Reshaping a nanobody's interface with sigma-70 region 4

A binder for this site on sigma-70 region 4 had to cover greasy methionine and aromatic side chains while also satisfying the glutamates, glutamine and arginine among them. On such a largely helical surface, burying hydrocarbon is generally favorable, but burying a polar group without a partner is costly. Every structure and binding effect described here was computed, and none was measured.

The target sequence: MTIDETRTFLKSYKSMANRVEYINNKMINVKSIRYDDAQRCSYGEPKTQNDYIIMKDEYLSQMQEIKDSIERLSSMTYRNILFYRYIECLSVYDIAEIMDYSPATVRTYILDAVKELSVIM

The starting nanobody: QVQLVETGGGLVQPGGSLRLSCTASGFSFDDLFSNWVRQAPGKGLEWLSRINIFVGTKKYADSVKGRFTISRDNAKNTLYLQMNSLQPDDTAVYFCARGENGVVLGIGEFDSWGQGTQVTVSS

A model of the two together, with the target as the first chain:
């Protein structure tokens, strides 16, 4: 994969996490509506809740593949820095504080980690 | 803007095979997911298959599982649908589709579509 493709893959974790949060909110509302509809209608759309369960399971599986891909890196430093950046979504400055690096070093290590991941993927 | 073009449709006998292609004109498939969808005459849209274009994991609707295979050629920026054991009920217009940020799963949220390619399965 290219470095840019690898970045797109890593950034998709947050996008999918946002979708999971949206789905969780919809499942809460659907459960309230389905409870009432089941008592009143008996022919409501049960697949609406099932559709959300299926979508959430798909997102969680895809998010796990991103984590698993990061875990394939041999360097613990590179695994940790990509987890902080793309899974925890921490700023470069927050990562620098946590890892006792300069922000410039964090940026360099993120690039190097993404480059190594692009090769093994 | 990403533009999607489907090709490879046609007339085929029952039990036959076709391979559909979808090419992104002048742009790479940078989205996480690419999808195939169909619309049979007088019917609604039916989602068929999705691929994660980075890791290659695939999902299929039950109606096509075991008969259809989704794949992608990154070098050609081309999405494929291999369709085997075609039956008259597979007659439809076939589309490739994607949604915002490429992580959308539901048909109702897809915002980029090809023009479609007709597949007709008839004796």
């Amino acid at each position: 994969m290219t470095i840019d493709e690898t970045r797109t893959f890593l950034k998709s974790y947050k996008s999918m996490a946002n979708r999971v949060e949206y789905i969780n909110n919809k499942m809460i509302n659907v459960k309230s509506i389905r409870y009432d509809d089941a008592q009143r209608c008996s022919y409501g759309e049960p697949k609406t809740q099932n559709d959300y369960i299926i979508m959430k399971d798909e997102y969680l599986s895809q998010m796990q593949e991103i984590k698993d891909s990061i875990e394939r890196l041999s360097s613990m430093t590179y695994r940790n820095i990509l987890f902080y950046r793309y899974i925890e979504c921490l700023s470069v400055y927050d990562i620098a504080e946590i890892m006792d690096y300069s922000p410039a070093t964090v940026r360099t290590y993120i690039l190097d980690a993404v480059k190594e991941l692009s090769v093994i993927m | 803007q990403v533009q999607l073009v489907e090709t490879g449709g046609g007339l085929v006998q029952p039990g036959g095979s076709l391979r559909l292609s979808c090419t992104a004109s002048g742009f790479s498939f940078d989205d996480l997911f690419s999808n195939w969808v169909r619309q049979a005459p007088g019917k609604g849209l039916e989602w068929l298959s999705r691929i994660n274009i980075f890791v290659g994991t695939k999902k299929y609707a039950d109606s096509v599982k075991g008969r259809f295979t989704i794949s992608r050629d990154n070098a050609k920026n081309t999405l494929y649908l291999q369709m085997n054991s075609l039956q008259p009920d597979d007659t439809a217009v076939y589309f490739c589709a994607r949604g915002e940020n490429g992580v959308v799963l539901g048909i109702g949220e897809f915002d980029s579509w090809g023009q479609g390619t007709q597949v007709t399965v008839s004796s």

Numbering ran sequentially along each chain, not by an antibody scheme. At the start, the nanobody's CDR1 touched target Met16 and Gln62, CDR2 reached from target Phe9 to Glu58 and Glu65, and CDR3 lay against target Arg19 and Tyr59. Each step altered the baseline, meaning the best nanobody so far.

Step 1 put histidine in place of Thr57 and methionine in place of Val104, and the target was predicted to find this a looser partner. In CDR2, Thr57 had hydrogen-bonded to target Gln62 and rested against Glu65, whereas Val104 in CDR3 only grazed target Tyr59. The variant could not be placed reliably, so its contacts were unknown.

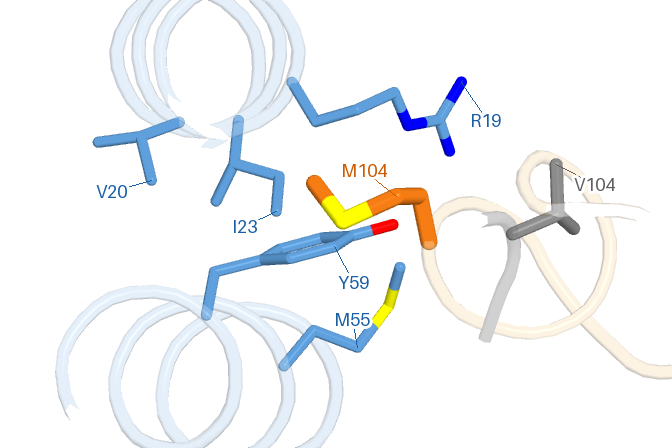
Methionine in place of Val104, overlaid on the baseline pose near target Arg19 and Tyr59, with the old side chain gray, the new one orange and target residues blue. The close-ups each come from a single predicted structure, whose polar contacts are dashed; the discussion ignores those that don't recur across predictions.

Judged against the baseline, the step 2 variant, with glutamine in place of Phe54, had a looser predicted hold. This CDR2 ring had nestled among target Met1, Glu5, Thr8 and Phe9. No dependable pose emerged, but a polar amide was probably a poor replacement for a broad hydrophobic face.

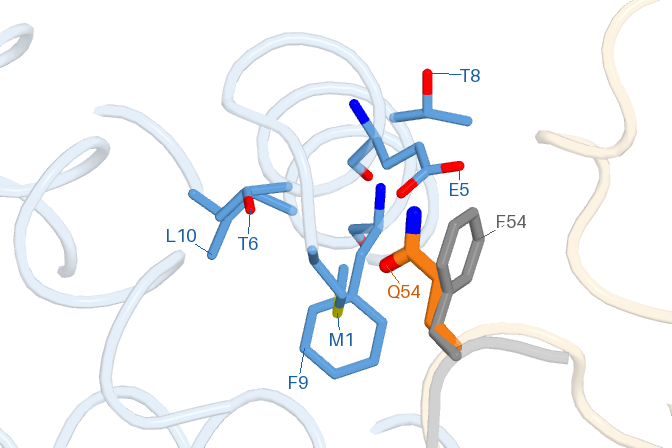
Glutamine in place of Phe54, overlaid on the baseline pose near target Met1, Glu5, Thr8 and Phe9.

With glutamate in place of Val104 in step 3, the modelled interface became weaker. The valine had offered little contact to lose, and the variant's position was uncertain, so the contacts did not explain the result.

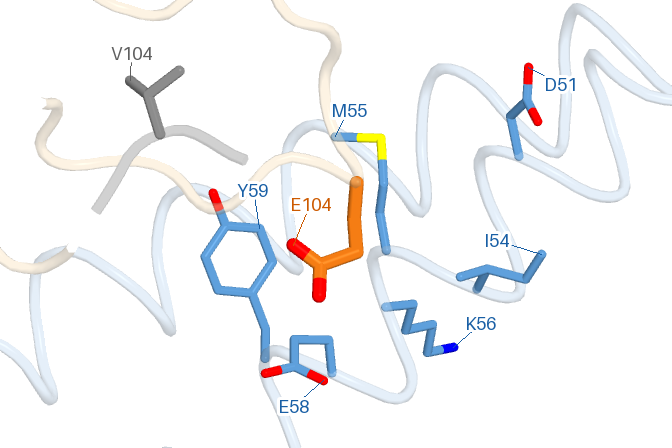
Glutamate in place of Val104, overlaid on the baseline pose near target Met55, Glu58 and Tyr59.

Step 4 introduced arginine in place of Val55 and tryptophan in place of Leu105, making a looser predicted partner. The CDR2 valine had touched target Phe9, and the CDR3 leucine target Glu58 and Tyr59. Either larger side chain might have crowded the interface, though no trustworthy pose showed this.

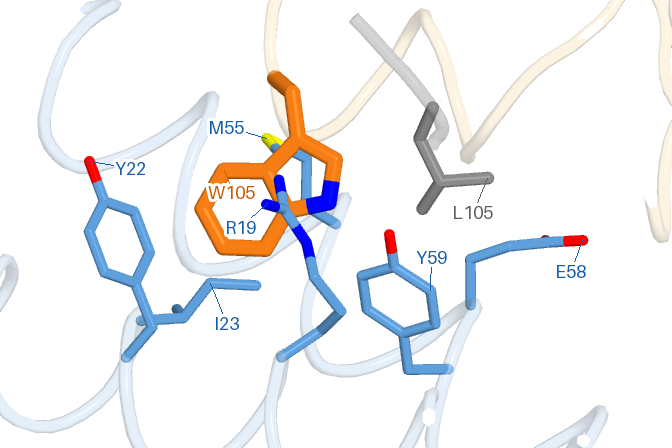
Tryptophan in place of Leu105, overlaid on the baseline pose near target Met55, Glu58 and Tyr59.

Against the baseline, proline in place of Val103 with phenylalanine in place of Leu105 loosened the computed hold in step 5. Val103 in CDR3 had lain against target Ser15, Met16, Arg19 and Tyr59, its backbone hydrogen-bonding to that tyrosine. Proline restricts the backbone and lacks an amide hydrogen, but the pose was unresolved and the phenylalanine could also have been responsible.

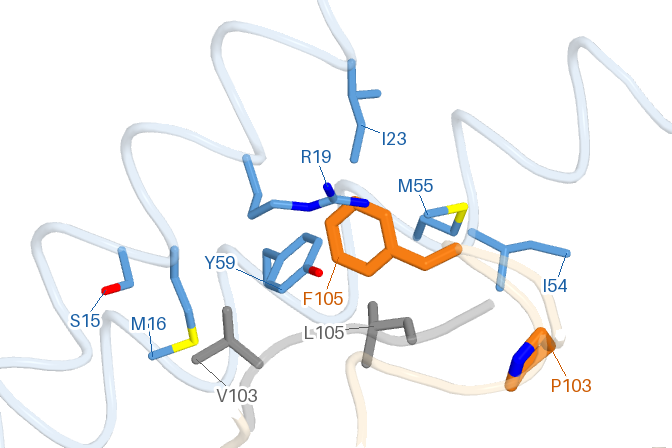
Proline in place of Val103 and phenylalanine in place of Leu105, overlaid on the baseline pose near target Met16, Met55 and Tyr59.

In step 6, with proline in place of Val103 and aspartate in place of Glu109, the predicted interface weakened. Glu109 in CDR3 had formed a salt bridge with target Arg19. Aspartate's shorter reach and proline's stiffness were both plausible causes, with no reliable structure to separate them.

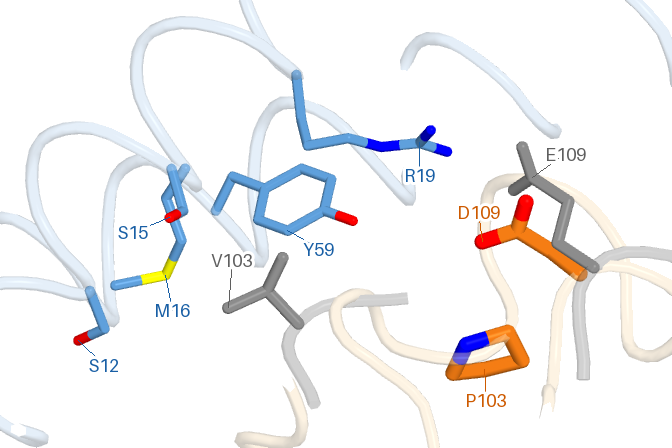
Proline in place of Val103 and aspartate in place of Glu109, overlaid on the baseline pose near target Met16, Arg19 and Tyr59.

Step 7 put threonine in place of Val55 and leucine in place of Gly106, and the target was predicted to find this a tighter partner. Threonine, shaped like valine but bearing a hydroxyl, kept the contact with target Phe9 and added a hydrogen bond to Glu65. The CDR3 leucine reached target Met55, where glycine had made no lasting contact. Either gain could have mattered, and both substitutions entered the baseline.

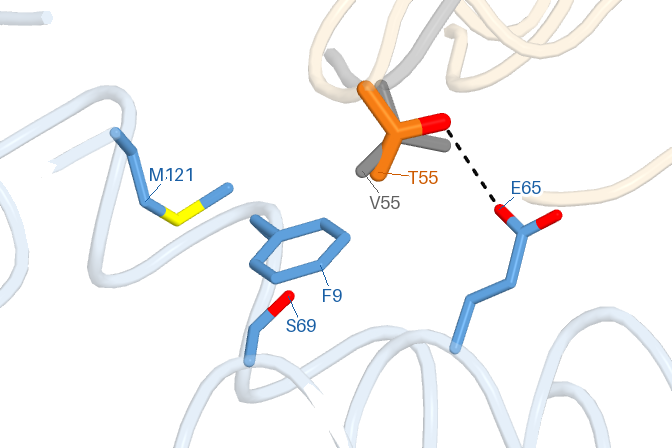
Threonine in place of Val55, near target Phe9 and Glu65.

Judged against that baseline, the step 8 variant, with lysine in place of Asp30, had a firmer predicted hold and was carried forward. Both side chains at this CDR1 position merely brushed target Thr8. Elsewhere, binder Thr55 gained packing against target Glu65 and binder Leu105 against target Met55, while binder Lys59 lost its packing against target Glu58. Reversing the charge may have suited the target's acidic N-terminal stretch, but the lysine's own contact offered no explanation.

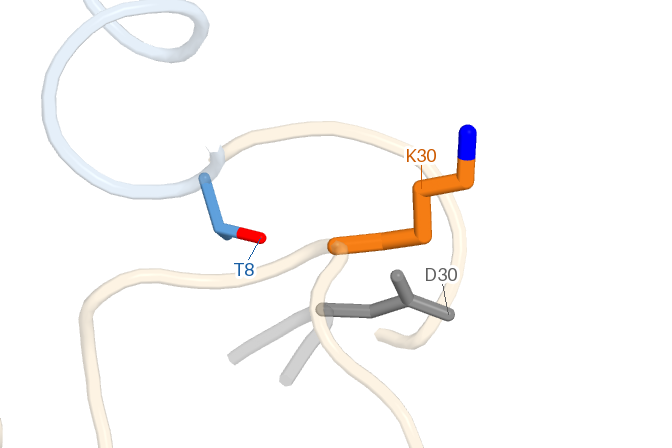
Lysine in place of Asp30, near target Thr8.

With serine in place of Phe29 and aspartate in place of Glu109 in step 9, the modelled interface became far weaker. The CDR1 phenylalanine had covered target Asp4, Glu5 and Thr8, with a backbone hydrogen bond to Thr8. The variant had no convincing pose, but shortening both side chains presumably endangered that packing and the salt bridge to target Arg19.

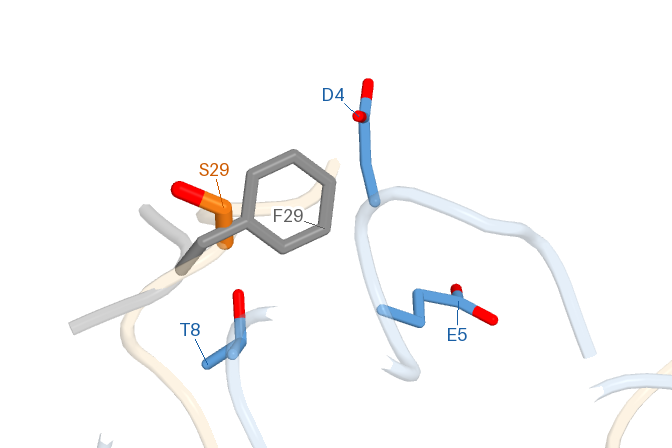
Serine in place of Phe29, near target Asp4, Glu5 and Thr8.

Step 10 introduced glycine in place of Arg50 and leucine in place of Val104, giving a much looser predicted partner. In the baseline, Arg50 in CDR2 lay against target Glu58 and formed a salt bridge with it, while the valine now rested on target Arg19. Glycine could not supply that bridge, although with the pose uncertain, the leucine's share of the loss was unknown.

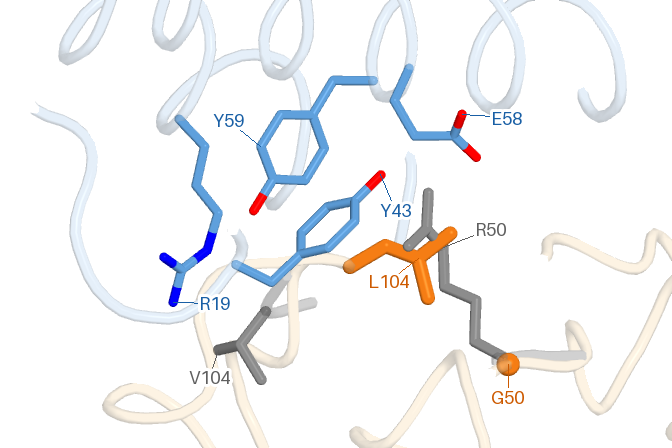
Glycine in place of Arg50 and leucine in place of Val104, overlaid on the baseline pose near target Arg19 and Glu58.

Compared with the baseline, histidine in place of Val103 with isoleucine in place of Leu105 left a far looser computed hold in step 11. The valine had fitted against target Ser15, Met16 and Tyr59, and the leucine against target Met55, Glu58 and Tyr59. No new contacts could be assigned, but a polar ring or altered branching may have spoiled this fit.

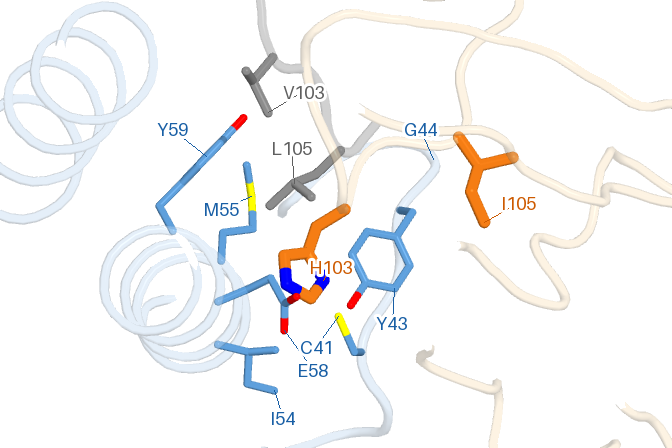
Histidine in place of Val103 and isoleucine in place of Leu105, overlaid on the baseline pose near target Met55, Glu58 and Tyr59.

In step 12, with glycine in place of Asp31 and glutamate in place of Val104, the predicted interface became stronger, and both substitutions joined the baseline. Position 31 in CDR1 made no stable contact before or after, while the glutamate turned simple packing against target Arg19 into a salt bridge. The same glutamate had fared worse in step 3. The intervening substitutions may have positioned it better, or the glycine may have contributed, so a substitution can deserve a second test in a new background.

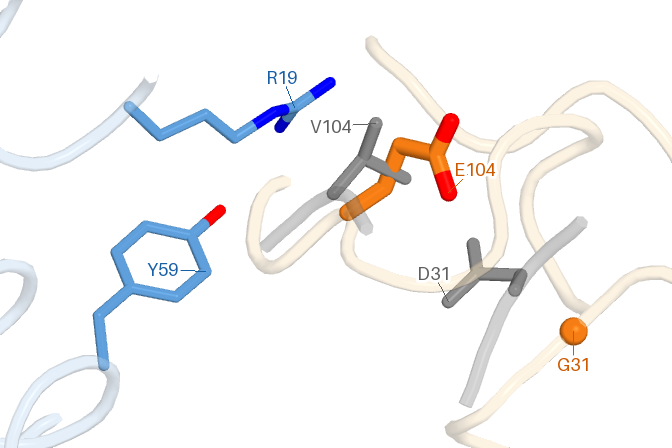
Glycine in place of Asp31 and glutamate in place of Val104, shown with target Arg19 and Tyr59.

Step 13 put isoleucine in place of both Phe54 and Leu106, and the target was predicted to find this a far looser partner. Binder Ile54 still touched target Met1, Glu5 and Phe9 but lost Thr8. Binder Ile106 kept target Met55 but exchanged Glu45 and Pro46 for Lys47. Since both positions stayed hydrophobic, shape probably mattered at one or both.

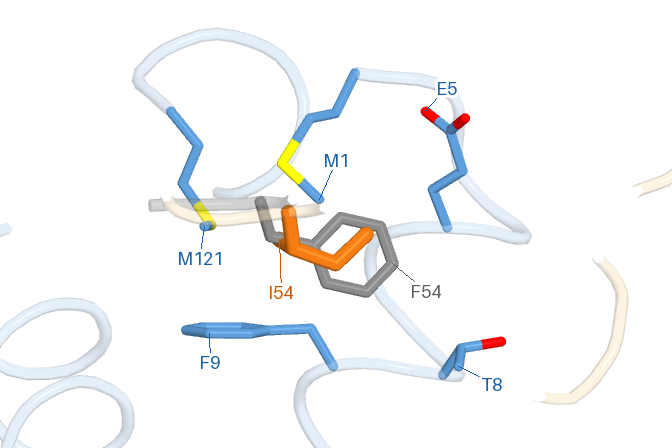
Isoleucine in place of Phe54, near target Met1, Glu5, Thr8 and Phe9.

Judged against the baseline, the step 14 variant, with glutamate in place of Thr57 and lysine in place of Glu109, had a much looser predicted hold. The threonine had by now been hydrogen-bonding to target Glu65. Its replacement bonded to target Gln62 but brought negative charge close to Glu58 and Glu65. The lysine gave up the bridge to target Arg19 and only skimmed Glu45. These charge changes probably outweighed a new contact between binder Val103 and target Ser12.

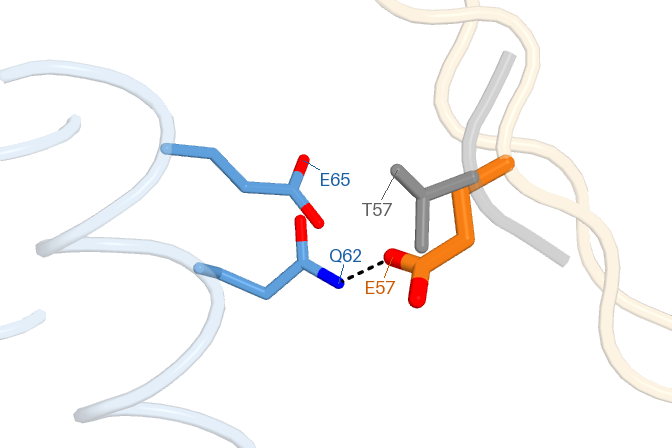
Glutamate in place of Thr57, near target Gln62 and Glu65.

With phenylalanine in place of Leu32 and aspartate in place of Glu109 in step 15, the modelled interface became far weaker. The CDR1 ring kept leucine's contacts with target Phe9, Ser12 and Met16 and added Gln62 and Ile66. However, the aspartate lost the bridge to target Arg19, and binder Leu106 left target Pro46. The lost bridge or a crowded ring could have cost more than the added packing returned.

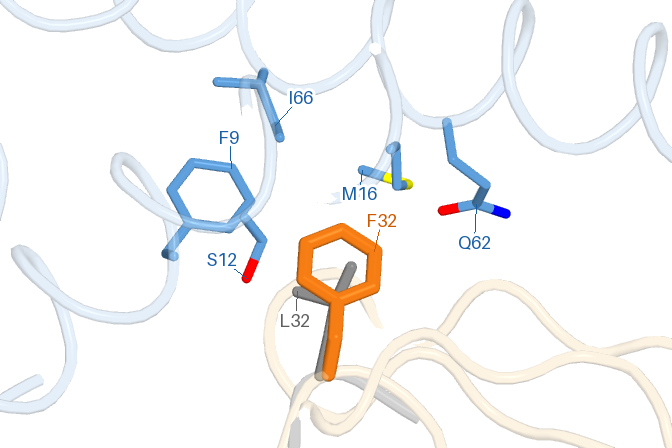
Phenylalanine in place of Leu32, near target Phe9, Met16, Gln62 and Ile66.

Step 16 introduced histidine in place of Thr57 and leucine in place of Val103, making a looser predicted partner. Both retained the earlier contacts, with histidine adding a hydrogen bond to target Gln62 and leucine a backbone bond to target Arg19. Meanwhile, binder Glu109 switched its salt bridge from target Arg19 to Lys47, and binder Leu106 traded target Pro46 for Lys47 and Asp51. This rearrangement of CDR3 contacts may have offset the local gains.

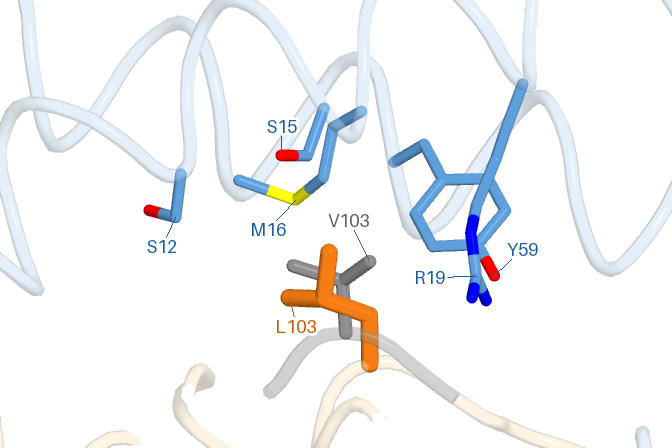
Leucine in place of Val103, near target Ser15, Met16, Arg19 and Tyr59.

The best design overall came from step 12 and carried Lys30, Gly31, Thr55, Glu104 and Leu106. Its predicted binding was far better than that of the start, although its interface was modelled with only moderate confidence.

Its sequence: QVQLVETGGGLVQPGGSLRLSCTASGFSFKGLFSNWVRQAPGKGLEWLSRINIFTGTKKYADSVKGRFTISRDNAKNTLYLQMNSLQPDDTAVYFCARGENGVELLIGEFDSWGQGTQVTVSS

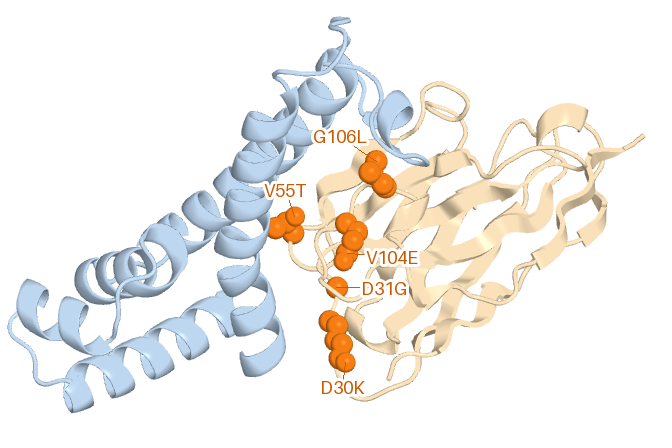
The final complex, with the target pale blue, the nanobody pale orange and side chains that differ from the start as orange spheres.

The predictions favored closely fitted hydrophobic side chains on the binder: an aromatic ring at 54 against target Phe9, leucine at 32 and valine at 103 against target Met16, and leucines at 105 and 106 against target Met55. Around these, they favored small hydroxyl-bearing residues at 55 and 57 for target Glu65, positive charges at 50 and 59 for target Glu58, and glutamates at 104 and 109 for target Arg19. Binder Phe33 and Asn52 met target Gln62 but, like binder Lys59, were never varied.

The predictions disfavored removing the rings at binder positions 29 and 54, placing an acid at 57, shortening or reversing the charged side chain at 109, and reshaping 103 or 105. Most of these warnings came from paired substitutions and so remained tentative for any single position. Across the series, matching shape and charge appeared to matter more than simply adding contacts.